Mutations at an antibody interface with a Tox-ART-HYD1 domain-containing protein

The target was a Tox-ART-HYD1 domain-containing protein from Littorina saxatilis, possibly a single domain of it: MACVEFYHYTDTFGKDAIVDSGYILEKPAGDRHAHYGPGTYGTSLAPSEGLRRIAINNWKSHWMSNINNGKMDWAIVVDIPFRFVMEYGADEGRDILVYDGRLYLDNYSYDVVRGPTY

The starting binder was an antibody Fv: VH: EVQLQQSGPGLVKPSQTLSLTCAISGDSVSSNRATWNWIRQSPSRGLEWLGRTYYVRSWINDYAVSVKSRITINPDTSKNQFSLQLNSVTPEDTAVYYCARRRRATRDPADETGMAVWGQGTMVTVSS VL: QAVVTQPASVSGSPGQSITISCTGTSSDDGGLGFVSWYQQHPGKAPKLIIYEDSERPSGISYRFSGSKSGNTASLTISGLQAEDEANYYCSSLMYAHSFGGGTKVTVL

Computed backbone of the complex, before any changes:
């Protein structure tokens, strides 16, 4: 089955909460940060794509403040079958992945990695 | 049934290294559904999480900011245990030290989560 | 320095119900997250009595119940008994594994 590497970038508190809980929390319907609807948000952009590109991809005009707030310090990478993830933003130059619902890590192969520093 | 058995000295001199070991039975230290934690308790600070080790694709350690420069937690898969080393101790490090297993949530509602399994505790006194 | 806050003490008579609060700071990312409650008798390790806000581990009396609303979690002990006299700690995943300062429960 074809899989995508799903990257969820977060700060240290978010990483600790995810590691301890065993899941990445979904954004509910109507959440102002859920531009493409409810679900768990990520990207296919690996840390090797670079700090600026990933931050602009994830937060557009707010990219610098999110770097400064540590939102690029960690990534949870999850191997997810392609059919469970919806892709958005390609026509806007964005790489946004949305997994339907709460992402329980025990269902997938995953890792916890440091975010890019540059 | 998972059980944790602690060992290590209860008296440490200032400036020395505090060393404790937690032996695991009924689970593997490399389990991908658990994290292995050290917590201490003193009258002045209450319960204080110190750090953890866990395995995903590699071994990962997370340490509390308050002790990050002095702490090391190491897993030992051959002995199925994990250790705590705290360098350069002072009397402020006097506490009861506990190891604890945190189990992560799954989609199976029968799975209990949280820190249900604790070691017996080790009173460590830092004194000349 | 965000931590969870508990009252220092709560007391009640045998047979009464008491409630212990656990309050954190507000957050855009969903408040407290999962809350756990621990009971600790003198000289013993903490004992998990509530996980995931309201779930009881096997072997924990149904007299213990947990709830959460907004940024406040509550532990309720019904039918208070002498053996319930202990310290009680809350812990939230969203505050860097911090434990509350503990609440001493006294049975009068």
């Amino acid at each position: 089955m074809a899989c995508v590497e799903f990257y969820h970038y977060t700060d240290t508190f978010g990483k600790d909460a995810i590691v301890d809980s065993g899941y990445i929390l979904e954004k509910p319907a109507g959440d102002r940060h859920a531009h493409y609807g409810p679900g768990t948000y990520g990207t296919s952009l690996a840390p090797s794509e670079g700090l600026r590109r990933i931050a602009i991809n994830n937060w557009k005009s707010h990219w610098m403040s999110n770097i400064n707030n540590g939102k690029m310090d960690w990534a949870i990478v999850v191997d997810i079958p392609f059919r469970f993830v919806m892709e958005y933003g390609a026509d806007e130059g964005r790489d946004i992945l949305v997994y339907d619902g709460r992402l329980y890590l025990d269902n997938y192969s995953y890792d916890v990695v440091r975010g890019p520093t540059y | 049934e998972v059980q944790l058995q602690q060992s290590g000295p209860g008296l440490v001199k200032p400036s020395q290294t505090l060393s404790l070991t937690c032996a695991i039975s009924g689970d593997s230290v490399s389990s991908n559904r658990a994290t292995w934690n050290w917590i201490r308790q003193s009258p002045s600070r209450g319960l204080e999480w110190l750090g953890r080790t866990y395995y995903v694709r590699s071994w990962i350690n997370d340490y509390a900011v308050s002790v990050k420069s002095r702490i090391t937690i190491n897993p030992d898969t051959s002995k199925n245990q994990f250790s705590l080393q705290l360098n350069s101790v002072t009397p402020e490090d006097t506490a009861v030290y506990y190891c604890a297993r945190r189990r992560r949530a799954t989609r199976d509602p029968a799975d209990e989560t949280g820190m249900a399994v604790w070691g017996q505790g080790t009173m460590v006194t830092v004194s000349s | 320095q965000a931590v969870v806050t508990q009252p220092a003490s709560v007391s009640g008579s045998p047979g009464q119900s008491i409630t212990i609060s656990c309050t954190g700071t507000s957050s855009d990312d969903g408040g407290l997250g999962f809350v756990s409650w621990y009971q600790q008798h003198p000289g013993k390790a903490p004992k998990l009595i509530i996980y995931e806000d309201s779930e009881r581990p096997s072997g924990i009396s149904y007299r213990f119940s947990g709830s959460k609303s907004g940024n406040t979690a509550s532990l309720t002990i019904s039918g208070l008994q002498a053996e319930d006299e202990a310290n009680y700690y809350c812990s939230s995943l969203m505050y860097a594994h911090s434990f509350g300062g503990g609440t001493k429960v006294t049975v009068l």

HC and LC mark the binder's heavy and light chains, each numbered sequentially. All structures were computed, and every statement about binding rests on a prediction for the modelled interface, with nothing measured.

The site centred on a target helix bearing K15, D16, V19 and D20. HC R52 and HC R102 formed salt bridges with its aspartates, and HC D62 with its lysine. CDR-H2 also reached the target strand at Y110, D111 and V112, while CDR-H3 lay against the target's S21, Y23, Y104 and D106. The light chain touched the helix and target Y23.

Design 1. HC I60H was expected to raise affinity for the target by a large margin. In CDR-H2, the isoleucine had rested against target V112. Histidine kept that contact and added a hydrogen bond to target D111, while HC R57 gained one to the backbone of target S109. The ring probably suited this spot because it could serve a nonpolar and an acidic neighbour at once. This design became the current lead.

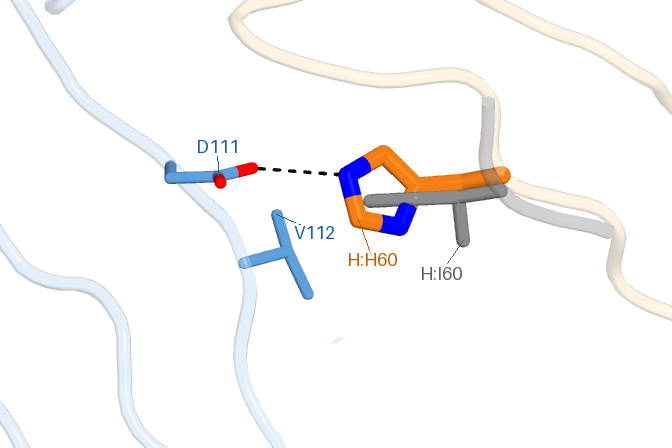
HC I60H beside target D111 and V112, with the old side chain in gray, the new one in orange and the target's residues in blue. These views use one predicted model apiece and draw its polar contacts as dashes; the description keeps to bonds found in a majority of the models.

Design 2. Introduced into the current lead, HC N32H gave a predicted affinity that was essentially conserved. The CDR-H1 asparagine had only grazed target Y110. Histidine instead hydrogen-bonded to target D106, and HC R33 settled against that aspartate too. Since HC R33 already paired with D106, another polar partner may have had little to add. The mutation was not kept.

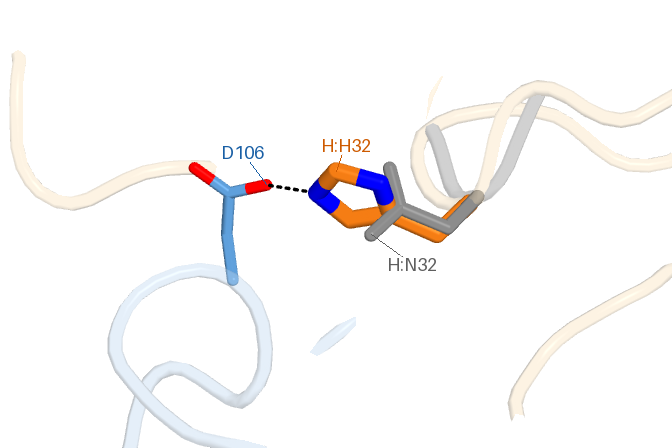
HC N32H with target D106.

Design 3. The LC M94A variant was predicted to bind about as well as the current lead. This CDR-L3 methionine had brushed target A17, and alanine made similarly faint contact with target F13. With so little engagement, the long side chain was apparently dispensable. The lead was unchanged.

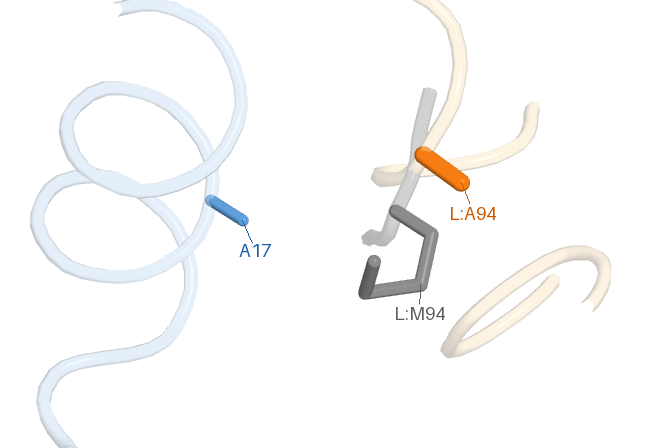
LC M94A with target A17.

Design 4. With LC F34L swapped in, modelled binding stayed about level with the current lead. The CDR-L1 phenylalanine had lain against target Y23, which leucine scarcely reached, and HC V56 lost its contact with target D111. The pairing of the two aromatic rings therefore seemed to contribute little. Phenylalanine was retained.

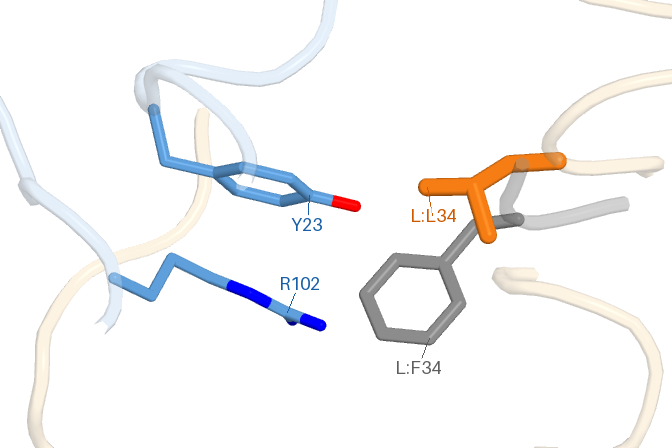
LC F34L with target Y23 and R102.

Design 5. Carrying HC T35N, the computed complex appeared less stable than the current lead. The CDR-H1 threonine had sat just within reach of target V19 and D20. Asparagine hydrogen-bonded to the V19 backbone and to D20, so the new contacts did not explain the loss. Possibly, stripping water from an amide beside an aspartate that already had several partners cost more than the bonds returned. The mutation was dropped.

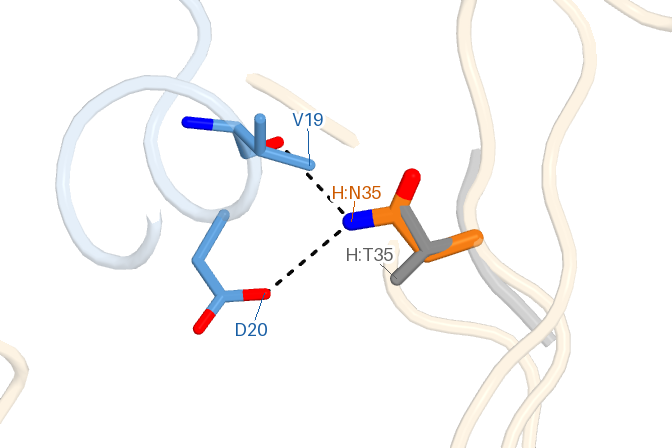
HC T35N with target V19 and D20.

Design 6. The model suggested that HC V56A enhanced recognition of the target. In CDR-H2, valine had pressed against target Y110 and D111, whereas alanine touched only Y110. At the same time, HC Y54 gained contact with target V112, and HC R57 formed a salt bridge with target E5. Removing the branched side chain may have let the loop seat better against the strand. This design, HC I60H+V56A, became the current lead.

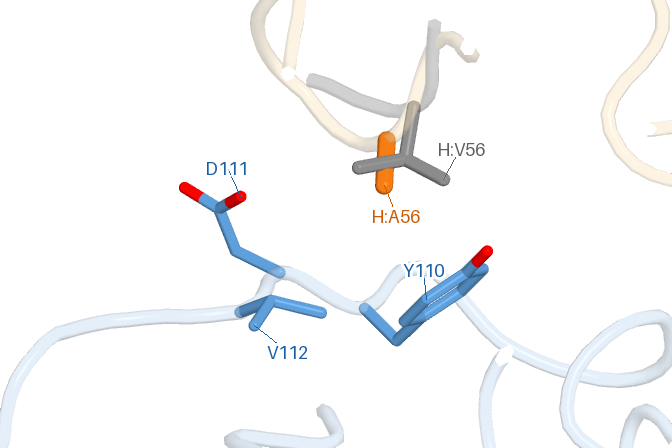
HC V56A with target Y110, D111 and V112.

Design 7. HC T106E was expected to lower affinity for the target. The CDR-H3 threonine had rested on target D106, and glutamate put a second negative charge close to that aspartate. The neighbouring HC R107 also lost a hydrogen bond to target Y99. Both repulsion and the longer side chain could have unsettled the loop. The lead stood.

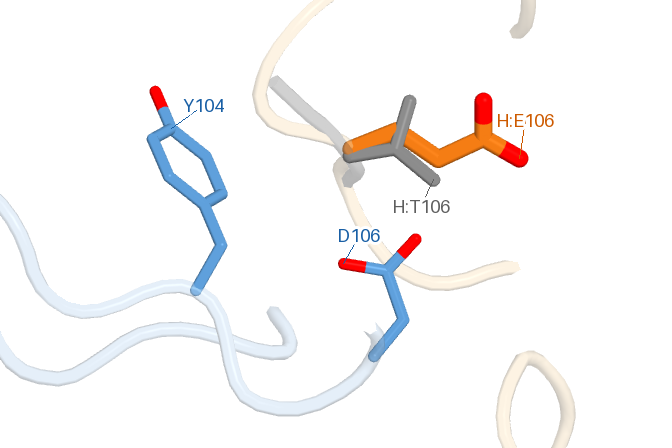
HC T106E with target Y104 and D106.

Design 8. Once HC A105N was introduced, predicted affinity was compromised. Like the alanine it replaced in CDR-H3, asparagine made a backbone-to-backbone hydrogen bond with target S21 and lay against target Y23 and Y104. The unchanged contacts offered no explanation, although a methyl group may fit beside two aromatic rings more comfortably than a larger, polar amide. Alanine stayed.

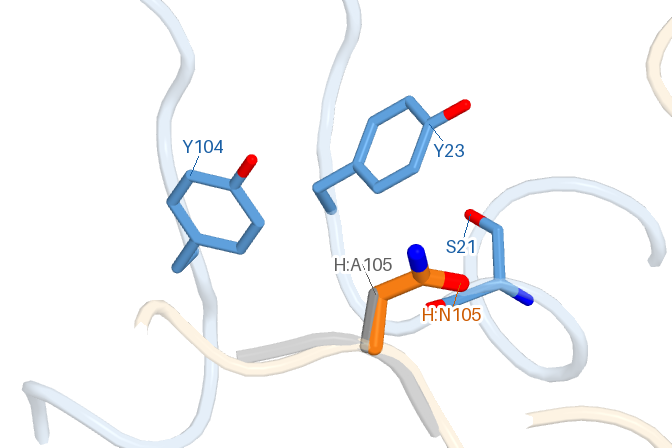
HC A105N with target S21, Y23 and Y104.

Design 9. For the HC R52Y variant, the prediction was binding much like that of the current lead. The CDR-H2 arginine had formed salt bridges with target D16 and D20 and touched V19, but it also lay near the positive charge of target K15. Tyrosine kept only the V19 contact, while HC N32 came to rest against target D106. Relief of the repulsion may have offset the lost salt bridges. The mutation was not carried forward.

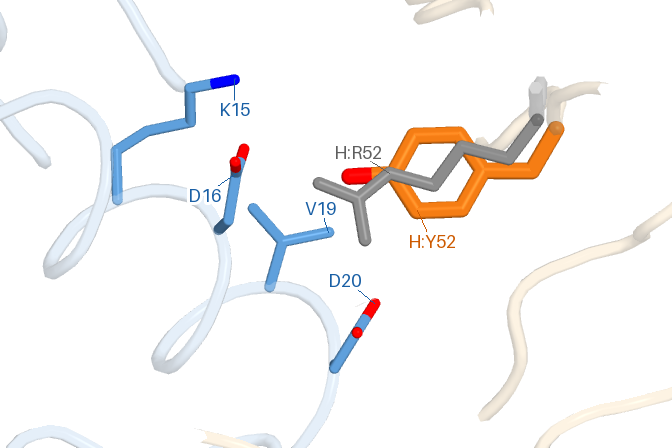
HC R52Y with target K15, D16, V19 and D20.

Design 10. Swapping in LC M94L left the binder about equal to the current lead in computed affinity. In this lead the methionine lay against target F13, and leucine did the same. Together with the earlier alanine variant, this suggested that the position was insensitive to the size of a nonpolar side chain. Methionine remained.

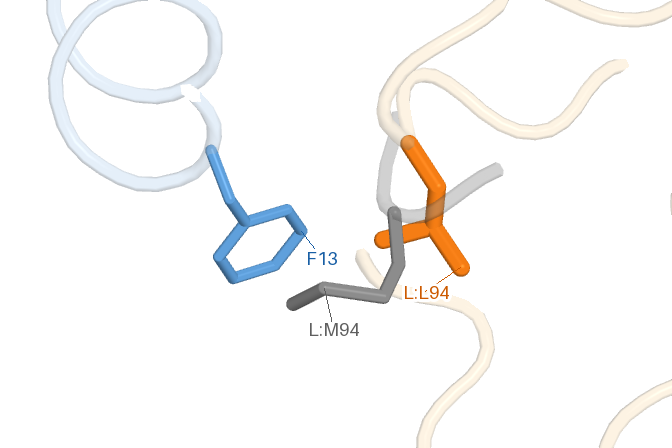
LC M94L with target F13.

Design 11. With LC L93P, the modelled complex appeared about as stable as the current lead. Proline preserved the contacts that this CDR-L3 leucine had made with target A17 and D20. Elsewhere, HC N32 gained packing and a hydrogen bond to the backbone of target D106, while LC H97 lost touch with target D16. The loop evidently accommodated the rigid ring, but the lead did not change.

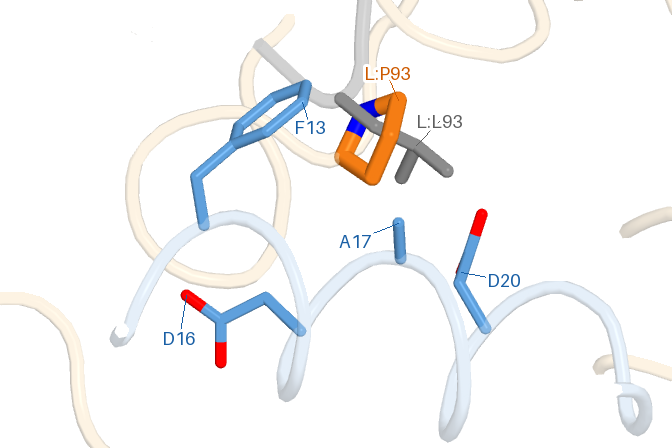
LC L93P with target F13, D16, A17 and D20.

Design 12. According to the model, HC T106R hindered recognition of the target. Arginine might have complemented target D106, but it formed no salt bridge and only skimmed Y104 and D106, giving up the threonine's closer contact. Because long side chains of either charge had now fared worse, compact fit probably mattered more here than charge. Threonine was kept.

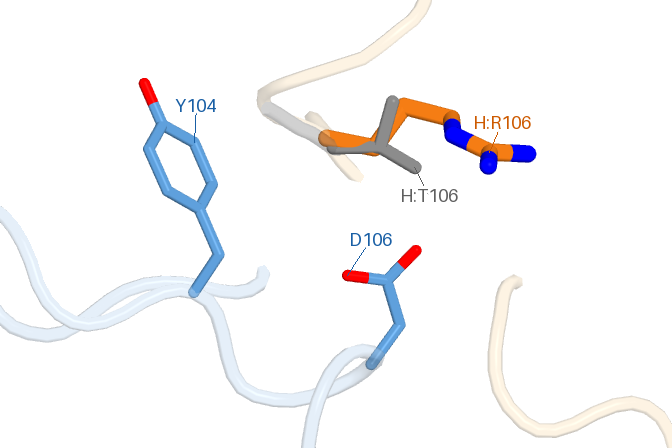
HC T106R with target Y104 and D106.

Design 13. HC Y54R was expected to lower affinity sharply. The CDR-H2 tyrosine had lain across target V19 and V112, linking the helix and the strand. The variant could not be placed on the target with confidence, so its contacts were unknown. A flexible, charged side chain was plausibly a poor substitute for a ring covering two valines. The mutation was discarded.

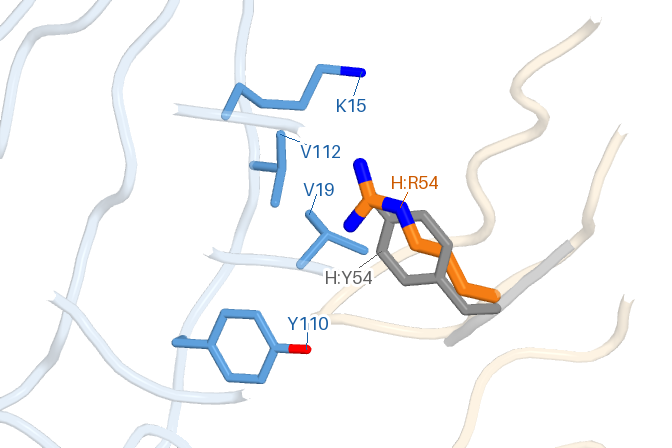
HC Y54R, laid onto the earlier design's pose, with target K15, V19, Y110 and V112.

Design 14. On introduction of LC L93M, predicted affinity was largely conserved. Methionine, like leucine and proline, sat against target A17 and D20. HC N32 again gained packing and a hydrogen bond to the backbone of target D106, and LC F34 lost its contact with target Y23. Differently shaped nonpolar side chains seemed to serve equally well here, and the lead was retained.

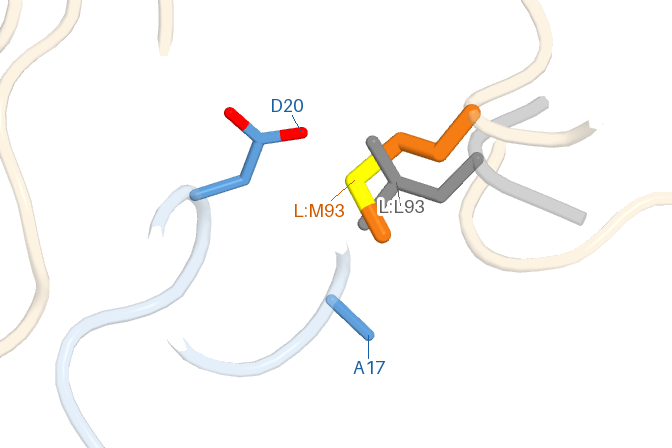
LC L93M with target A17 and D20.

The best design overall was HC I60H+V56A, which had a confidently modelled interface and was predicted to bind far better than the starting Fv: VH: EVQLQQSGPGLVKPSQTLSLTCAISGDSVSSNRATWNWIRQSPSRGLEWLGRTYYARSWHNDYAVSVKSRITINPDTSKNQFSLQLNSVTPEDTAVYYCARRRRATRDPADETGMAVWGQGTMVTVSS VL: QAVVTQPASVSGSPGQSITISCTGTSSDDGGLGFVSWYQQHPGKAPKLIIYEDSERPSGISYRFSGSKSGNTASLTISGLQAEDEANYYCSSLMYAHSFGGGTKVTVL

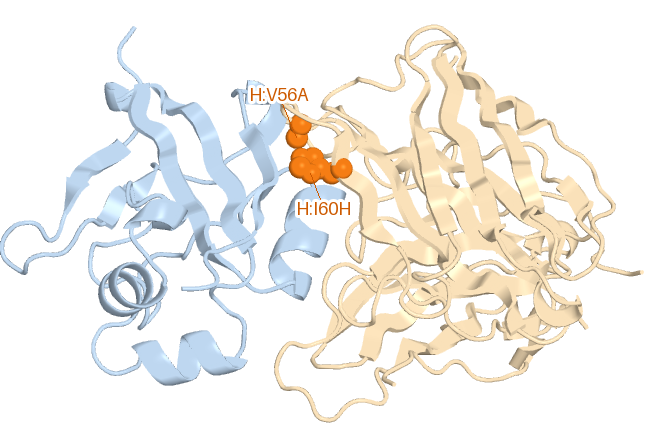
The whole final complex, with the target in pale blue, the binder in pale orange and the side chains that differ from the start, HC A56 and HC H60, as orange spheres.

For this target, the predictions favored a close CDR-H2 fit against the helix and strand: tyrosine at HC 54 over target V19 and V112, a small alanine at HC 56 against target Y110, and histidine at HC 60 to touch target V112 while hydrogen-bonding to D111. In CDR-H3 they favored compact, uncharged residues, with alanine at HC 105 beside target Y23 and Y104 and threonine at HC 106 against target D106.

Around these lay salt bridges from HC R33, R57, R102 and D62 to target D106, E5, D20 and K15 respectively, along with hydrogen bonds from HC R104 and LC H97. These residues were never mutated, so their individual worth remained untested. HC 32, HC 52, LC 34, LC 93 and LC 94 tolerated the replacements tried, without predicted gain. The predictions argued against arginine at HC 54, long charged side chains at HC 106, and asparagine at HC 35 or HC 105. An added hydrogen bond was not enough in itself, and the one that accompanied a predicted gain came from a side chain that also kept its nonpolar contact.